User: How does a small protein grip a site that mixes exposed aromatic and aliphatic side chains with charges and open loop backbone? The target is the periplasmic component of an ABC-type Fe3+-citrate transport system from Enterobacteriaceae, and the binder has 85 residues.

Target: MKKIISALGLLIATAGSAFATTYPLTIENCGYKETFTKAPERVVALGQNTVEILLLLGLQDKVVASAFWPTKVLPQLAEQNKKVKTLTVEIPTLESILAQNPDFVPAQLPLLLGPESKVAKREDLATVGVNSYMSPGMCATKKGVWRYVRQPPEALGYDLPL

Starting binder: GYEILQPYVYFENYKDYKDFDPDLLDDILDMYDLDDIDEFEVVHNGYRVKGKVLYRGNGFVWIILRVKNLRTGKRFVIVAYVRKV

Predicted starting complex, target first:
Amino acid sequence: MKKIISALGLLIATAGSAFATTYPLTIENCGYKETFTKAPERVVALGQNTVEILLLLGLQDKVVASAFWPTKVLPQLAEQNKKVKTLTVEIPTLESILAQNPDFVPAQLPLLLGPESKVAKREDLATVGVNSYMSPGMCATKKGVWRYVRQPPEALGYDLPL
Amino acid sequence: GYEILQPYVYFENYKDYKDFDPDLLDDILDMYDLDDIDEFEVVHNGYRVKGKVLYRGNGFVWIILRVKNLRTGKRFVIVAYVRKV
Repeated sequence: MKKIISALGLLIATAGSAFATTYPLTIENCGYKETFTKAPERVVALGQNTVEILLLLGLQDKVVASAFWPTKVLPQLAEQNKKVKTLTVEIPTLESILAQNPDFVPAQLPLLLGPESKVAKREDLATVGVNSYMSPGMCATKKGVWRYVRQPPEALGYDLPL
Repeated sequence: GYEILQPYVYFENYKDYKDFDPDLLDDILDMYDLDDIDEFEVVHNGYRVKGKVLYRGNGFVWIILRVKNLRTGKRFVIVAYVRKV
């Protein structure tokens, strides 16, 4: 069974290793080049799956707020999730996100980040010094193809579009 | 009608993907003019569906459907980006 490794977790988790990430680090994500000048320290995570991935990786101390929760948090993550402020279970505003003073806004769906979003445009976040990241499974979707946006660890052996 | 551009589904239980009927979204989109309604509730083919328009403009719509399978009690959520045709 093959585990899916999240690039989002690697961006946040590599700080502090003996082979720590060298900055500046430029990555390409969903056709957008992001340059990180340091490891993210104040994350506002948008979308339930994005938040749950960060919790599974033990990164809750970096996540200052979350928003957009279509379903209940996985029971196994409920205690970790208590450490993360929930701005809203619905769609957040850009103002509410920026009020948290984030340095990084990872997002689950195009609804929340990018050119089709009414919440946040990546270029707008960049103008105020905030890095962003779109879930790679949501970047290059084939028109009309279903995406399963919640994949708990027990399901990671399936190669589903995300 | 509507053309489905980006359909997404959230399962409360990850194993429920095996029982998912993707035609449900098409059926629901055939029932409503999403320019004229913000929220709705309907029972269709054994599903209770609570729908809400999140954003609309220029013939494009983001919609969320909160669904309960009345036979099994299982719940899931559809989020979709659709275009009026």

Expert: It has to cover the greasy surfaces while satisfying nearby polar groups. Every structure and outcome here is a model's prediction, not a laboratory measurement. Each variant is compared with the incumbent, the best design so far.

User: Binder Y10 contacts target F68, P70, Q108 and V149, while V79 grazes F68, L109 and L111. Does Y10V/V79W help or hurt?

Expert: It is predicted to hurt badly. No reliable pose emerges, so lost tyrosine contacts and tryptophan crowding are only possible explanations.

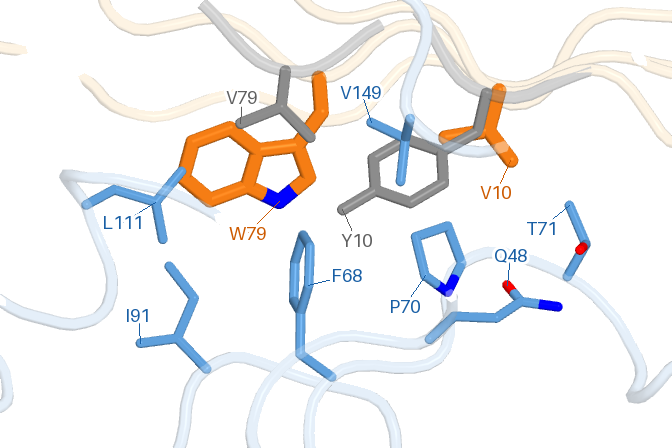
Y10V/V79W near target F68, P70 and L111, with old side chains gray, new ones orange and target residues blue. Each close-up shows one of several predicted models, with close polar atoms joined by dashes; only those that persist from model to model count as bonds in the text.

User: Binder Y8 touches target L109, M138, R147 and V149; F11 touches Y148. Is Y8W/F11Q predicted to bind more weakly or more strongly?

Expert: More weakly, the model suggests. Q11 hydrogen-bonds to the target backbone, but W8 keeps only L109 and R147, so the larger ring may fit poorly.

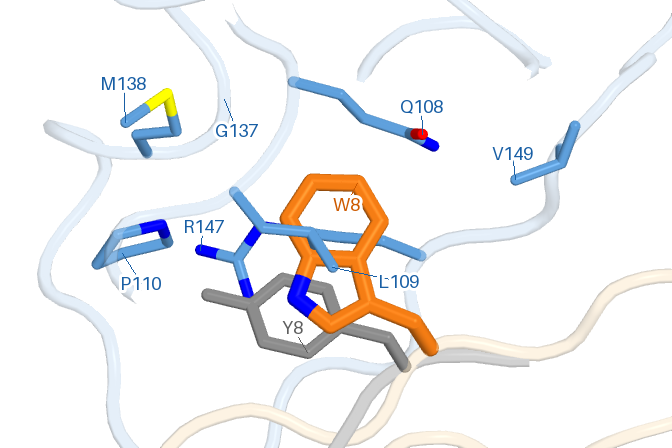
Y8W near target L109, M138 and R147.

User: Binder Y17 rests on target Y148, and Y55 on I91, L111 and K118. How does Y17K/Y55F affect the predicted favourability of binding?

Expert: It goes up in the prediction, making this the incumbent. K17 retains target Y148 despite the nearby positive R150, and F55 adds V119. Dropping the hydroxyl may suit that greasy patch, though either mutation could be responsible.

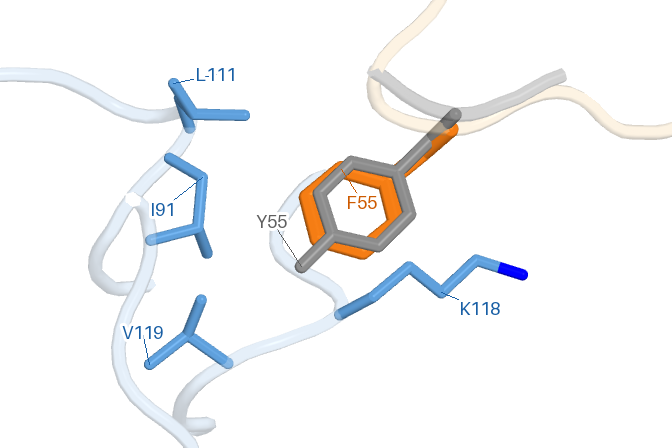
Y55F among target I91, L111, K118 and V119.

User: Binder V9 lies against target W146 and Y148, and Y14 hydrogen-bonds to R150. Is V9E/Y14H expected to be a stronger or weaker binder?

Expert: Much weaker, as modelled. E9 keeps valine's contacts and backbone pairing, but probably pays for placing charge against aromatic rings. H14 only brushes target R150.

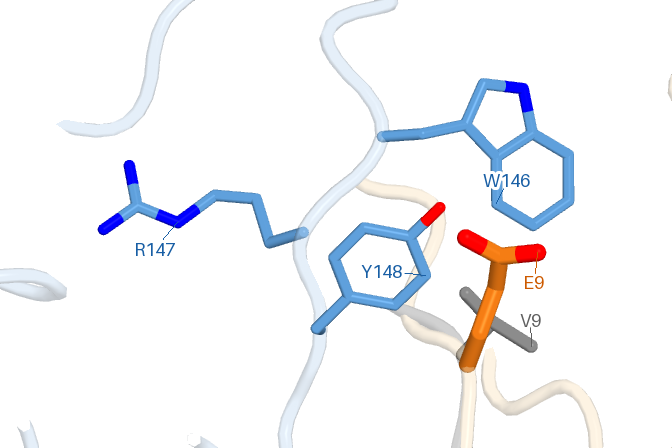
V9E beside target W146 and Y148.

User: Binder W62 covers target P110 and L111 and hydrogen-bonds to E116's backbone; Y8 sits by M138 and R147. Does Y8H/W62F impair predicted binding?

Expert: Yes, severely in the prediction, leaving no dependable pose. Both rings shrink, and phenylalanine cannot donate that hydrogen bond, but the cause is unresolved.

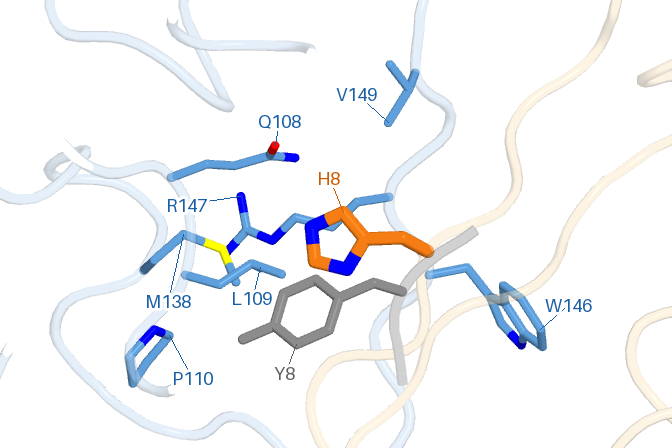
Y8H near target L109, M138 and R147.

User: Binder I4 pairs backbones with target G144, and Q6 touches T141. With I4H/Q6H, is the modelled complex more or less stable?

Expert: Less stable, by prediction. H6 hydrogen-bonds to target T141 and reaches M138, but binder residues 4 and 5 lose their backbone bonds to G144, which may outweigh those gains.

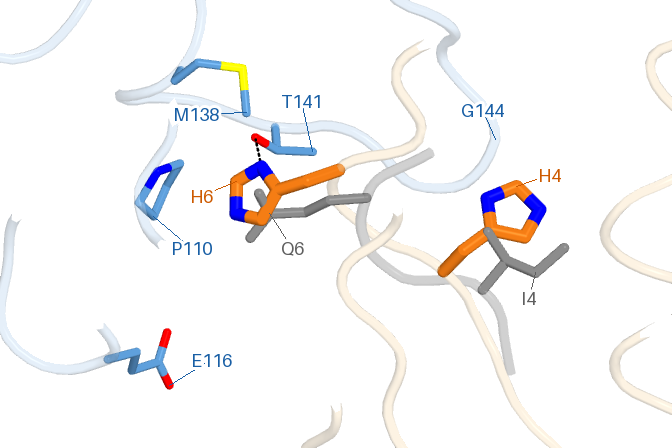
I4H/Q6H near target M138, T141 and G144.

User: Binder F55 meets target I91, L111, K118 and V119, and Q6 meets T141. Does Q6I/F55W help or hurt?

Expert: The model says it hurts considerably. I6 shifts to target M138, and W55 keeps only K118, suggesting that tryptophan is too bulky for the patch.

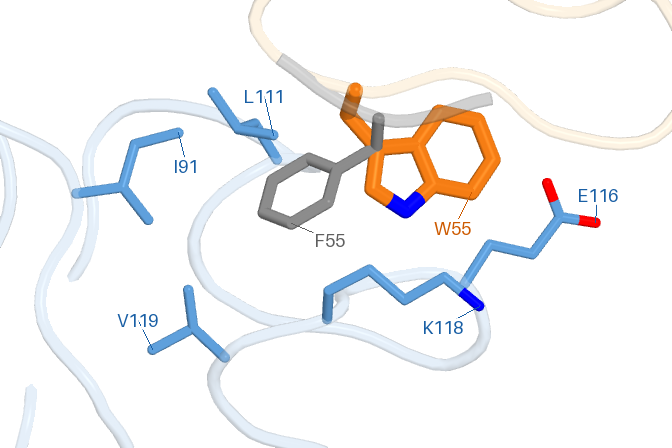
F55W near target I91, L111 and K118.

User: Binder E12 touches target T71, and I64 skims F68. Would the predicted binding of E12M/I64K be weaker or stronger?

Expert: Far weaker, in the model. M12 keeps target T71 and K64 forms a salt bridge with E90, but binder R66 loses its bond to P70's backbone. Charge may be costly beside this hydrophobic surface.

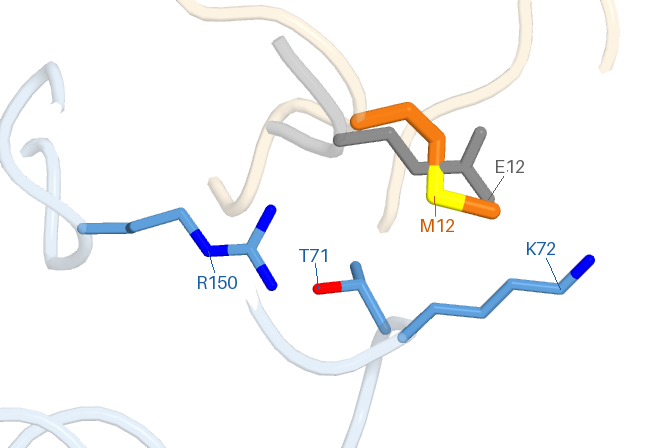
E12M near target T71, K72 and R150.

User: Binder F20 contacts target W146 and Y148, with E12 against T71. What does E12D/F20Q do to the modelled favourability of binding?

Expert: It is computed to go down. D12 makes a backbone hydrogen bond to target R150, and Q20 touches both rings, hydrogen-bonding to Y148. An amide probably covers them less well than phenylalanine.

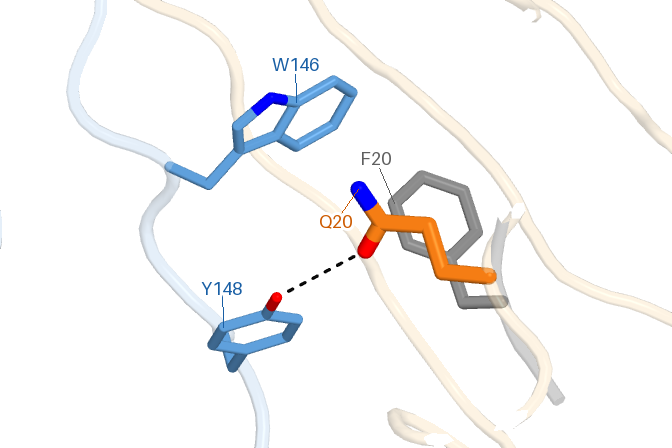
F20Q beside target W146 and Y148.

User: E12Y/I64V changes the binder residues by target T71 and F68. Is it computed to be a stronger or weaker binder?

Expert: Predicted weaker. Y12 retains target T71, V64 has no persistent contact, and binder R66 loses a salt bridge to E90. Those losses may explain it.

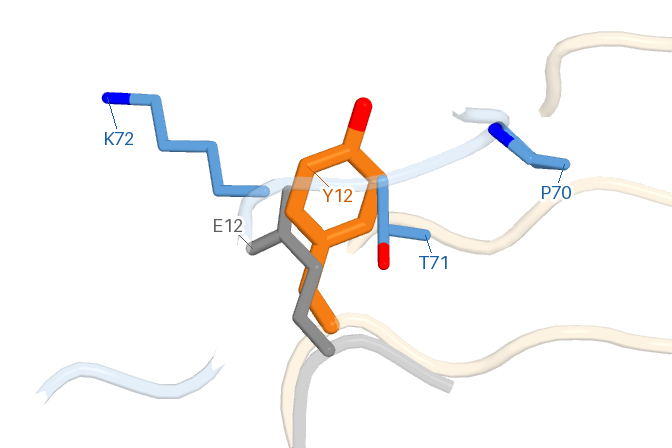
Y12 in place of E12, near target P70, T71 and K72.

User: Binder E3 forms a salt bridge with target K143, and F20 spans W146 and Y148. Is E3L/F20E expected to impair binding?

Expert: Yes, according to the model. L3 touches target K143 without pairing charges, and E20 loses Y148. As with glutamine, a polar residue at 20 seems a poor match.

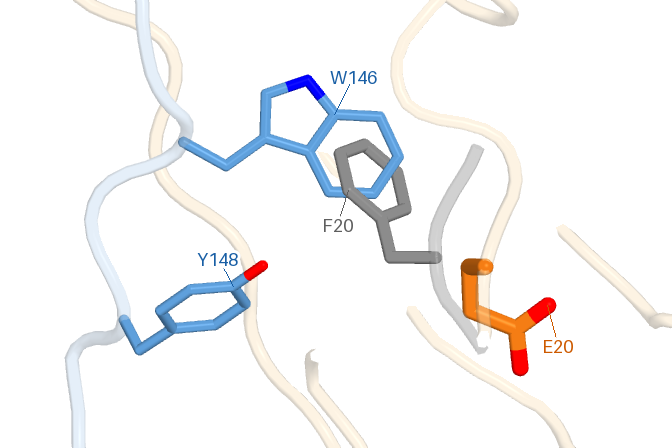
F20E beside target W146 and Y148.

User: Binder Y81 leans on target E116, while E3 pairs with K143. Would E3W/Y81E make the predicted complex more or less stable?

Expert: Less stable, as computed. W3 touches target K143 but gives up the salt bridge, and E81 probably repels E116.

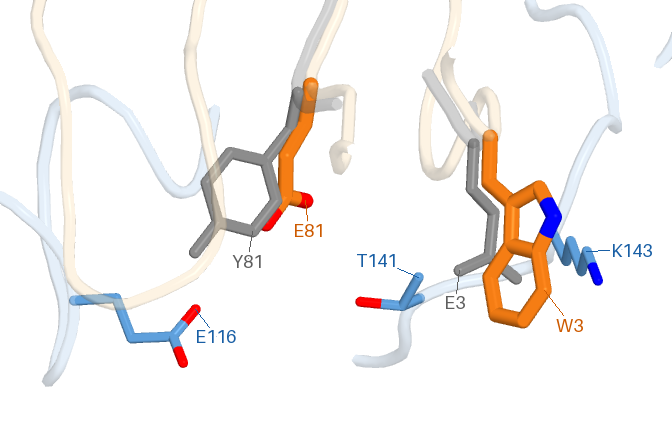
E3W/Y81E near target K143 and E116.

User: Binder P7 lines target G144 to W146 and pairs backbones with R147; Y10 touches P70, L109 and V149 and hydrogen-bonds to Q108. Does P7I/Y10S help or hurt?

Expert: It hurts greatly in the prediction, and the pose moves. I7 keeps only target W146, and S10 makes glancing contacts. Together with the valine variant, this suggests that position 10 needs a large side chain.

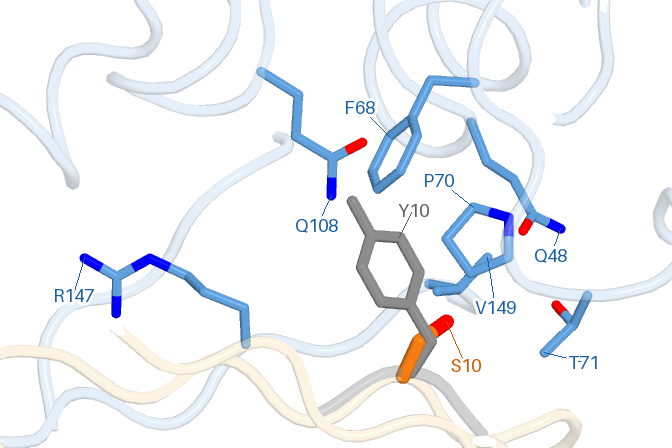
Y10S near target P70, Q108 and V149.

User: Binder V79 lightly touches target F68, L109 and L111, and E12 contacts T71. Is E12L/V79Y expected to bind more weakly or more strongly?

Expert: Much more weakly, the model predicts. L12 hardly reaches the target. Y79 contacts target F68, P70 and L109, while binder Y10 loses L109. Like tryptophan here, tyrosine may crowd the interface.

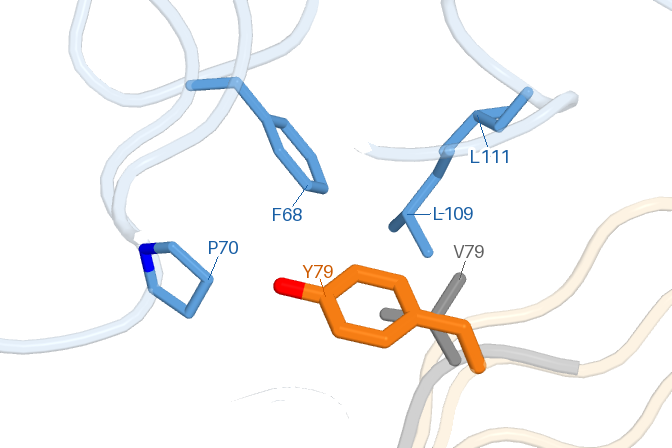
V79Y among target F68, P70, L109 and L111.

User: Binder K18 and K74 have no lasting target contacts. How does K18P/K74R affect the computed favourability of binding?

Expert: The prediction has it rising, so this becomes the incumbent. Neither new residue contacts the target steadily, leaving no direct explanation. Binder F11 and E12 gain backbone bonds to target R150, perhaps because proline stiffens their loop.

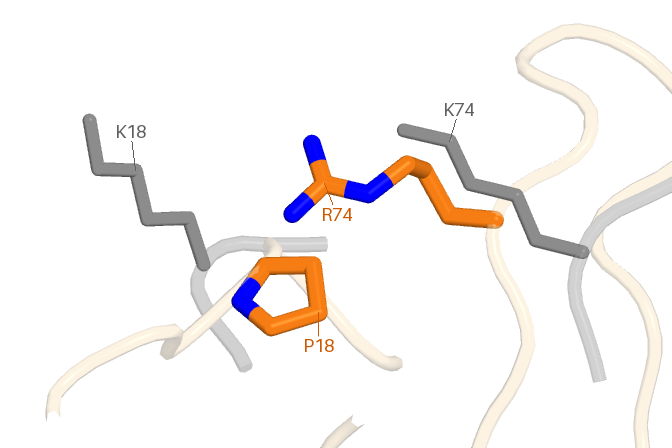
K18P/K74R, with no target residue close enough to draw.

User: Binder L5 touches target K143 and pairs backbones with G144; K17 touches Y148. Is L5R/K17Y modelled as a stronger or weaker binder?

Expert: Far weaker, by prediction. Y17 makes no steady contact, and R5 only grazes target K142 to G144, possibly repelled by the lysines.

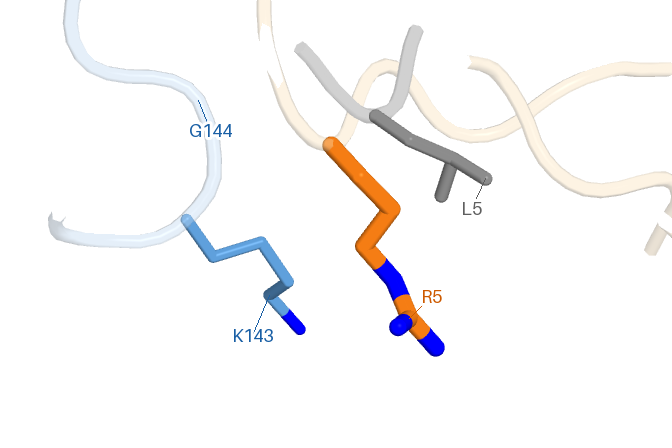
L5R near target K143 and G144.

User: Binder K52 forms a salt bridge with target E90, and L5 sits along K143 and G144. Is L5F/K52R predicted to impair binding?

Expert: Yes, heavily, as modelled. R52 preserves the bridge, but F5 moves to target T141 and loses the G144 pairing. Both replacements at 5 are larger than leucine and may unseat this strand.

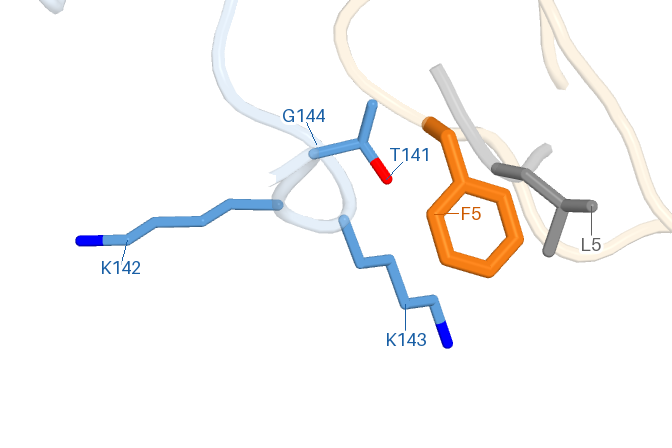
L5F near target T141, K143 and G144.

User: Binder Y8 contacts target L109, P110, M138, R147 and V149, while Y81 now just brushes E116. With Y8E/Y81R, is the computed complex more or less stable?

Expert: More stable in the prediction, giving a new incumbent. E8 forms a salt bridge with target R147 and a hydrogen bond with Q108, and R81 bridges to E116. Charge matching plausibly supplies what tryptophan and histidine at 8, or glutamate at 81, could not, though the two contributions are not separated.

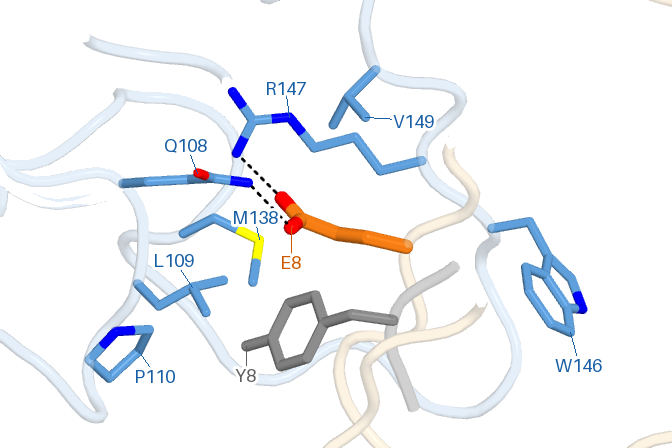
Y8E near target Q108, M138 and R147.

User: Which design is best overall, and what does this target want?

Expert: The best carries Y17K/Y55F, K18P/K74R and Y8E/Y81R. It is predicted to bind far better than the start, with a confidently modelled interface.

Final binder: GYEILQPEVYFENYKDKPDFDPDLLDDILDMYDLDDIDEFEVVHNGYRVKGKVLFRGNGFVWIILRVKNLRTGRRFVIVARVRKV

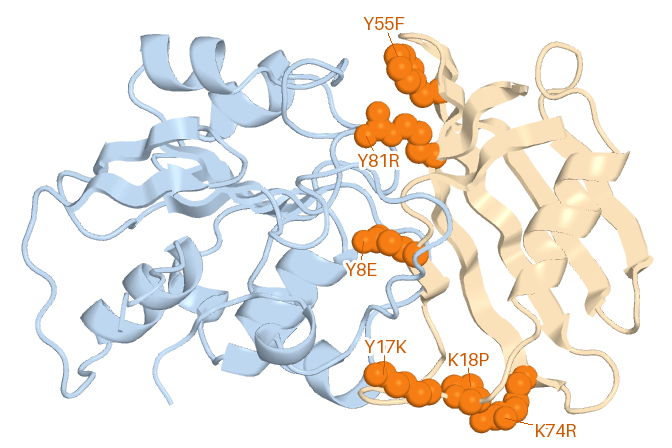
The final complex, target pale blue and binder pale orange, with side chains that differ from the start as orange spheres.

The predictions favor a binder whose P7 and V9 pair backbones with target R147 and V149, with leucine at 5 beside K143. Hydrophobic V9 and F20 cover target W146 and Y148, Y10 reaches P70 and Q108, and F55 and W62 cover the L111 patch. Charges suit positions with opposite partners: binder E8 by target R147, R81 by E116, and probably E3 near K143.

They disfavor charge at binder positions 9 and 64, polar residues at 20, a small residue at 10, an acid at 81, and extra bulk at 5, 55 or 79. Because the mutations come in pairs, each single-position preference remains an inference.